Mutating a nanobody against a DUF1828 domain-containing protein

The target was a DUF1828 domain-containing protein: MSLFEKQINHYYNETGLERFNKLYSIEYVTNFEDNEGDGITYSQDVNRGTYSDDGNCIYLLSLETDNWVRVAERICNRYGCELDVDNEELVAKEDYILVQTMLAIYAWIEFKEG

The starting nanobody was: QVQLQESGGGLVQAGGSLRLSCTTSGFTMRRYIISWFRQAPGEEREFVGEIMSGHSKGRYADSVKGRFTISRDNAKNTFYLQMNSLKTEDTAVYYCARRQIGADRGPTPSYDPWGQGTQVTVSS

This is the structural model for those sequences.
Amino acid sequence: MSLFEKQINHYYNETGLERFNKLYSIEYVTNFEDNEGDGITYSQDVNRGTYSDDGNCIYLLSLETDNWVRVAERICNRYGCELDVDNEELVAKEDYILVQTMLAIYAWIEFKEG
Amino acid sequence: QVQLQESGGGLVQAGGSLRLSCTTSGFTMRRYIISWFRQAPGEEREFVGEIMSGHSKGRYADSVKGRFTISRDNAKNTFYLQMNSLKTEDTAVYYCARRQIGADRGPTPSYDPWGQGTQVTVSS
């Protein structure tokens, strides 16, 4: 049984529009919302099997602090998630690691004034 | 084919307001960043602001912060640049572009595609 599941073909630029009958990534929709009330989603790379926030969580963090790299690294280290600084995204080997890390970052954003 | 088209430019008096549109078309991407730029004659293109699709917060250049706001109508695949308290120095061709995510963390990220631009002229 999968707790989070929805399958959507990942996007392509104009030259990579979905002309092939195979998936590049699988999108998952969680029951959680980010700090803007949008549903939290993530994707799995079909070939590598790793999971990513597609940069969504990192983007929201970057709006809240100029020190987003340092903040994200500390939280990632706590949960075993990888921060890809060059691609500005979270990457994890297991989706529970990714989701836990995303939720921790969103909590940091909400309570950073305290 | 992903395309961007700006519209809504025109002539406006200083102190006035104008709303530009950036309509996206082609393969529907779930997550992307739309950035606005402007270019006055003889000048380099200047970053104005940007927002990620699906988000209500964006970021803005200091020169327009507090006067310009980017918003989105997800149902129409359209982003808006609301320009208030316009000044003559805001006169330029305004472009929207899709920012490539993650390739460059510097002050000049890469963009593809670009719209064709819409002229905004602010008279005194």

The site combined a helix bearing target N56, Y59, L60 and L63 with acidic strand and loop residues, including target E27, E36 and E88. Residues not marked as the target's belong to the nanobody, and numbering is sequential along each chain. Every structure and binding verdict here came from computation rather than measurement.

The M29->Y, I51->M, G102->S mutant, set against the starting baseline, was a weaker predicted binder. The original residues only grazed the target: M29 at target Y11, I51 at target Y59, and G102 at target D86 and N87. The mutant could not be placed reliably, and such light contacts did not explain why.

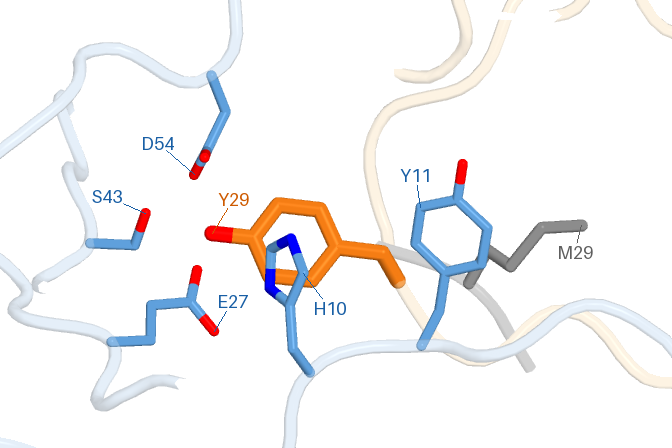
M29->Y overlaid on the earlier pose, with the old side chain gray, the new one orange, and target H10, Y11 and E27 blue. Each close-up shows one of several predicted models, with close polar atoms joined by dashes; the discussion ignores those that don't recur across predictions.

It seemed from the prediction that R30->H with R99->Q bound less strongly than the baseline. R30 in CDR1 had formed a salt bridge with target E27 and a hydrogen bond to target T41, while R99 in CDR3 had paired with target E88. No dependable pose emerged, plausibly because both positive charges were gone.

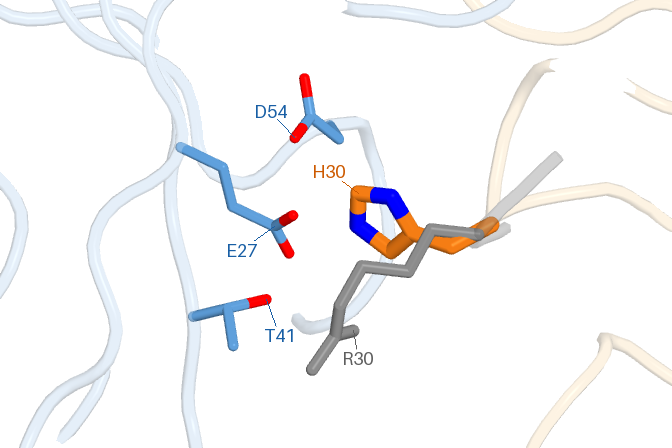
R30->H on the earlier pose, beside target E27, T41 and D54.

R31->Y with E50->V weakened predicted affinity. R31 had rested against target N56 and hydrogen-bonded to it, whereas E50 in CDR2 only brushed target Y59. A rigid ring may not reproduce arginine's flexible reach, but the mutant's placement was uncertain and either mutation could have been responsible.

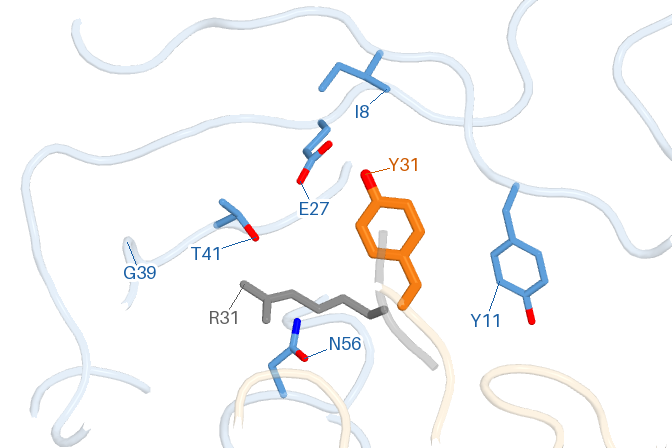
R31->Y on the earlier pose, near target Y11, T41 and N56.

Relative to the baseline, G102->Y with R105->M made a far better predicted binder, which became the new baseline. R105 had leaned on target E88; M105 instead lay against target F20, a reasonable partner for a nonpolar side chain. Y102 merely skimmed target N87. The pose also shifted, so that H55 and the K57 backbone engaged target Y59 while I33 lost its packing there. Neither mutation could take sole credit.

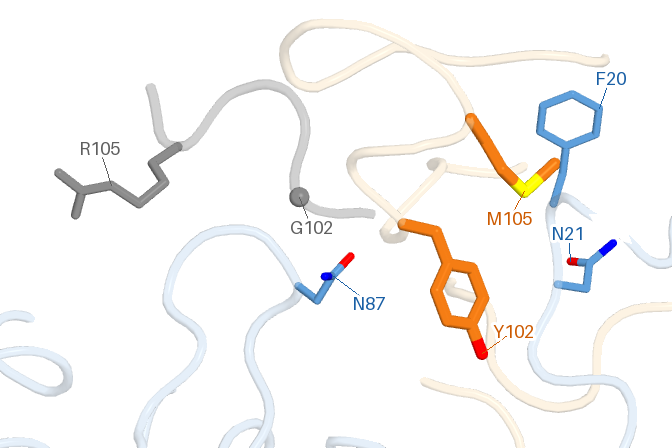
R105->M and G102->Y near target F20, N21 and N87, with the old binder overlaid on the new pose.

The G58->A, M105->R, P107->A mutant was expected to associate far less readily than this baseline, and had no convincing pose. G58 had lightly touched target Y59 and L63, and P107 had no lasting contact. Removing methionine from target F20 was the most visible change, though altered backbone flexibility could also have mattered.

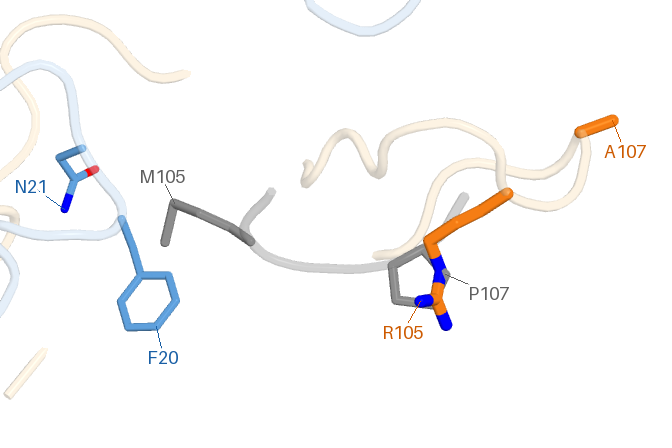
M105->R and P107->A on the earlier pose, with target F20 and N21.

The I101->H, P109->E mutant, set against the baseline, was a much weaker predicted binder. I101 had scarcely reached target D86 and N87, and P109 had no steady partner. With no trustworthy mutant pose, the contacts left the drop unexplained.

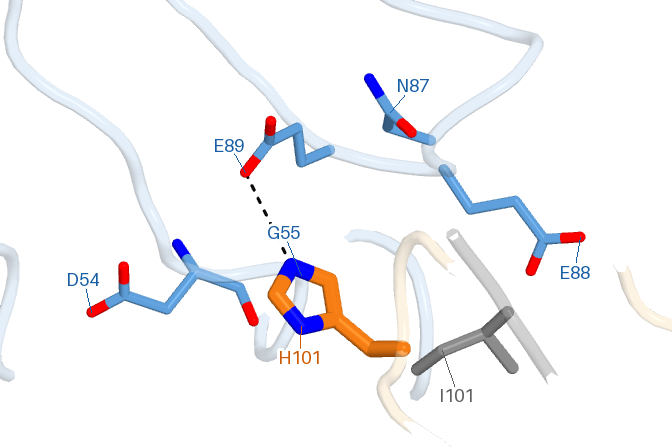
I101->H near target G55, N87 and E88.

M105->R with P109->E appeared in the model to bind far less strongly than the baseline, with no settled pose. Again the methionine against target F20 was removed, which may have mattered in this CDR3 arrangement, but its effect could not be separated from the proline's replacement.

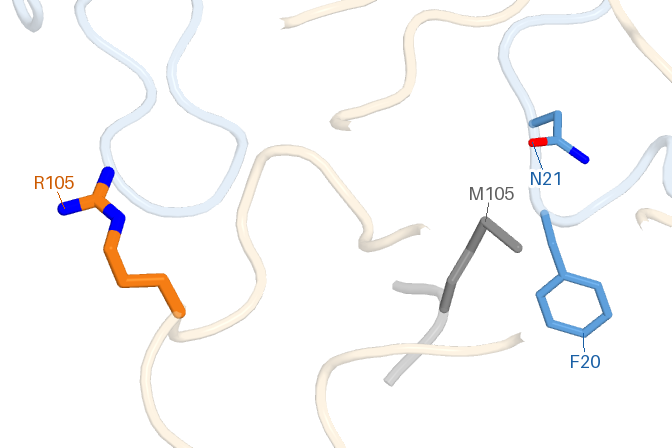
M105->R on the earlier pose, beside target F20 and N21.

I101->H with P107->A lowered predicted affinity. H101 grazed target E88 as well as D86 and N87, and position 107 still lacked a stable contact. In the shifted pose, R30 hydrogen-bonded to target S43 and M52 met target G55. These added contacts did not account for the decline.

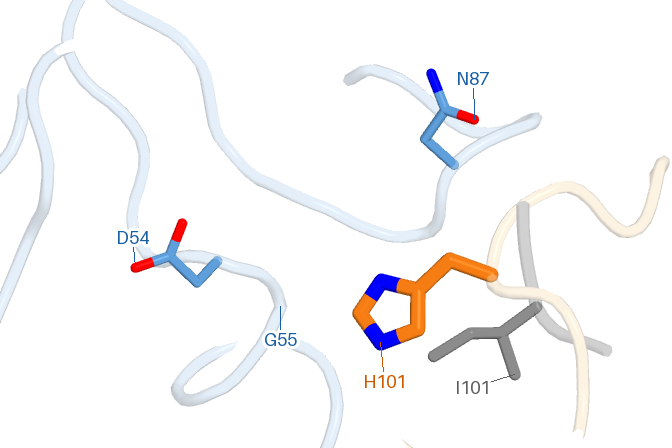
I101->H beside target D54, G55 and N87.

Relative to the baseline, G58->A with I101->H made a poorer predicted binder. H101 now packed against target E88 and hydrogen-bonded to its backbone, while A58 brushed target Y59. As the nanobody moved, I33 and E50 engaged target Y59 and K57 formed a salt bridge with target E64. However, S56 and K57 lost their hydrogen bonds to target E36, perhaps an unfavorable trade in this pose.

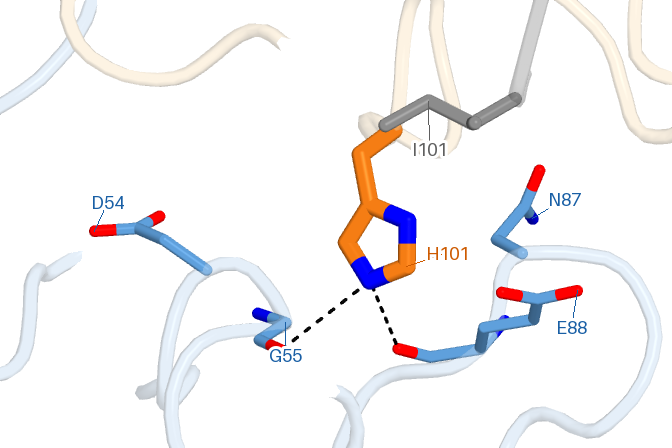
I101->H with target D54, G55, N87 and E88.

The R30->Y, S56->L mutant was predicted to associate much less readily than the baseline, and its position was unresolved. R30 had formed salt bridges with target E27 and D54, and S56 had hydrogen-bonded to target E36 through both backbone and side chain. Tyrosine lacks the charge and leucine the hydroxyl, so both probably suited these acidic partners poorly.

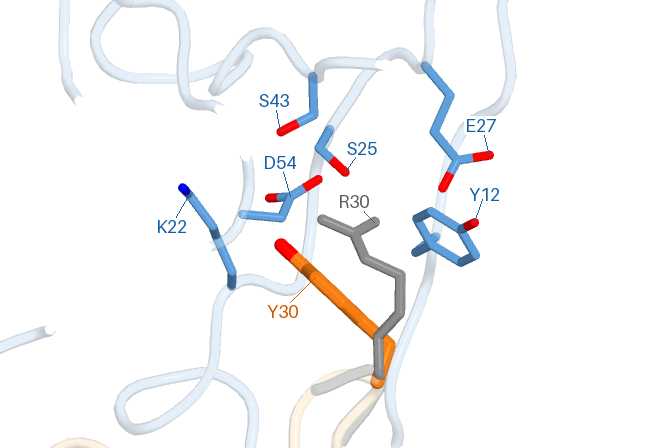
R30->Y on the earlier pose, near target E27, S43 and D54.

Set against the baseline, the M29->S, M52->V, S56->N mutant was a far weaker modelled binder, without a reliable pose. M29 had barely reached target E14, but M52 had packed against target Y59 and made a backbone hydrogen bond to it, and S56 had held target E36. Short, branched valine may have lacked methionine's reach, although the other mutations could have contributed.

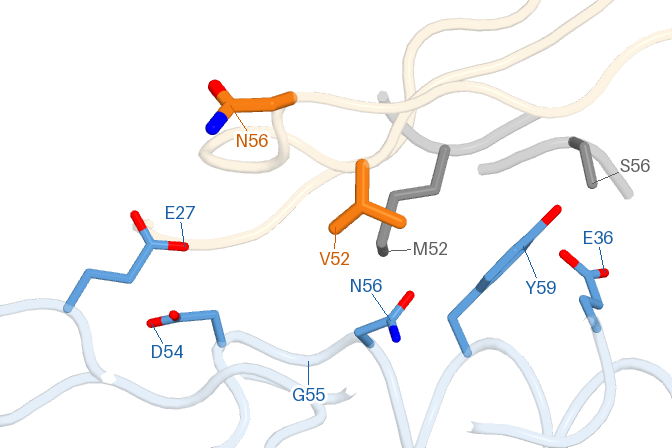
M52->V and S56->N near target E36, N56 and Y59.

It seemed from the model that I101->H with Y102->G bound more strongly than the baseline, and both mutations were carried forward. Where isoleucine had made only glancing contact, H101 nestled against target G55, Y59 and E88 and hydrogen-bonded to the backbones of target G55 and E88. G102 stayed peripheral, and in the shifted pose A103 formed a backbone-to-backbone hydrogen bond with target D86. The earlier H101 mutants had all retained Y102, so glycine may have given the loop freedom to seat the histidine.

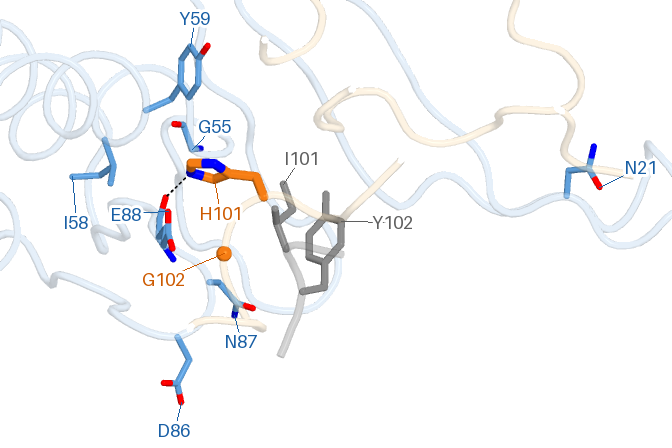
I101->H and Y102->G among target G55, Y59, D86 and E88.

Together, H101->P, M105->R and P109->E sharply weakened predicted affinity. P101 only grazed target D86 and N87, the pose moved, and A103 lost its bond to target D86. Positions 105 and 109 had no steady contact before or after. The likeliest cause was proline at 101, which cannot donate histidine's hydrogen bonds and restricts the backbone.

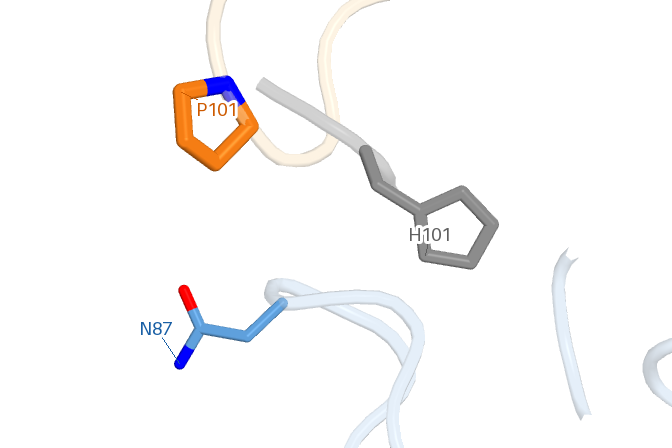
H101->P near target N87, with the old binder overlaid on the new pose.

Relative to the baseline, I51->E with M52->Q made a far poorer predicted binder that could not be confidently placed. I51 had skimmed target Y59, while M52 had supplied packing and a backbone hydrogen bond there. Polar glutamine may have suited that aromatic surface less well, and a charge at 51 could have disturbed CDR2.

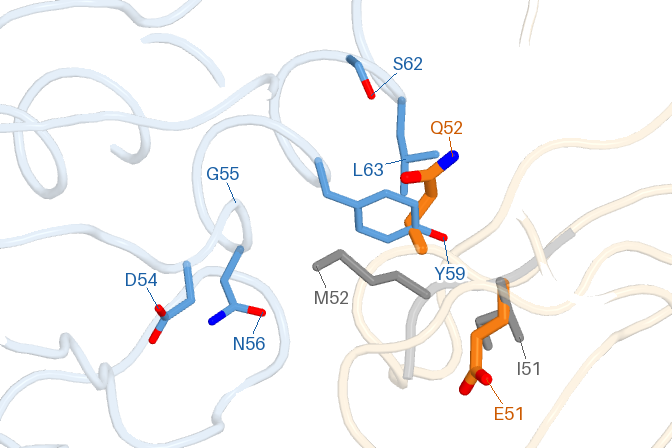
M52->Q and I51->E on the earlier pose, near target N56, Y59 and L63.

The R30->L, E50->N, R59->W mutant was expected to associate far less readily than the baseline, and gave no clear pose. R30 had lain against target Y11 and paired with target D54, R59 had hydrogen-bonded to target S62 while resting on target L63, and E50 had only brushed target Y59. Each arginine combined packing with a polar contact, which the hydrophobic replacements probably could not match.

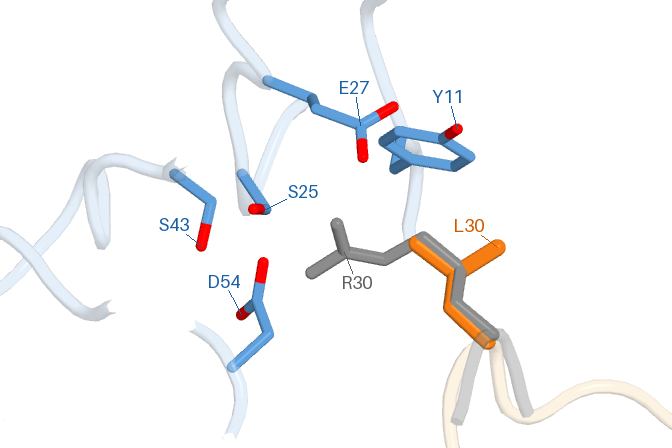
R30->L on the earlier pose, near target Y11, E27 and D54.

The G58->A, M105->R, P109->E mutant, set against the baseline, was a stronger predicted binder and was kept. A58 touched target Y59 and L63 lightly, as glycine had, and positions 105 and 109 still had no steady partners. K57 gained a salt bridge with target E64, while A103 lost its bond to target D86. That salt bridge had also appeared with G58->A and I101->H, so alanine may have favored it, but no mutant isolated the effect.

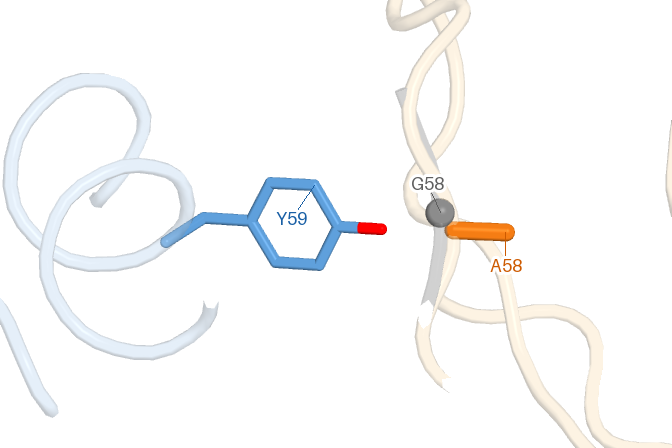
G58->A beside target Y59.

That mutant was the best overall, with a confidently modelled interface and far better predicted binding than the start. Its net mutations were G58->A, I101->H and P109->E, giving: QVQLQESGGGLVQAGGSLRLSCTTSGFTMRRYIISWFRQAPGEEREFVGEIMSGHSKARYADSVKGRFTISRDNAKNTFYLQMNSLKTEDTAVYYCARRQHGADRGPTESYDPWGQGTQVTVSS

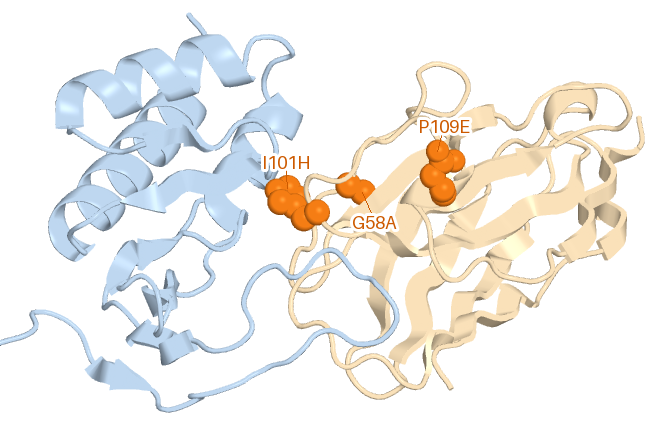
The final complex, with the target pale blue, the nanobody pale orange, and side chains differing from the start as orange spheres.

Overall, the predictions favored a binder that covered the target helix and met the nearby acids with positive charge. In CDR1, that meant R30 for target E27 and D54, and R31 for packing and hydrogen bonding at target N56. In CDR2, it meant flexible, nonpolar M52 against target N56 and Y59, the polar H55 ring against target N56, Y59 and L60, and long, basic K57 and R59 lying on target L63 while reaching target E64 and S62, respectively. In CDR3, it meant H101 packing between target G55, Y59 and E88 and bonding to the target backbone, with glycine beside it.

The predictions disfavored combinations that removed the arginines at 30, 31 or 59, put a shorter or polar residue at 52, placed proline at 101, or kept bulky Y102 beside H101. A58, R105 and E109 each appeared in both poorer and better mutants, so their value seemed to depend on the surrounding loops.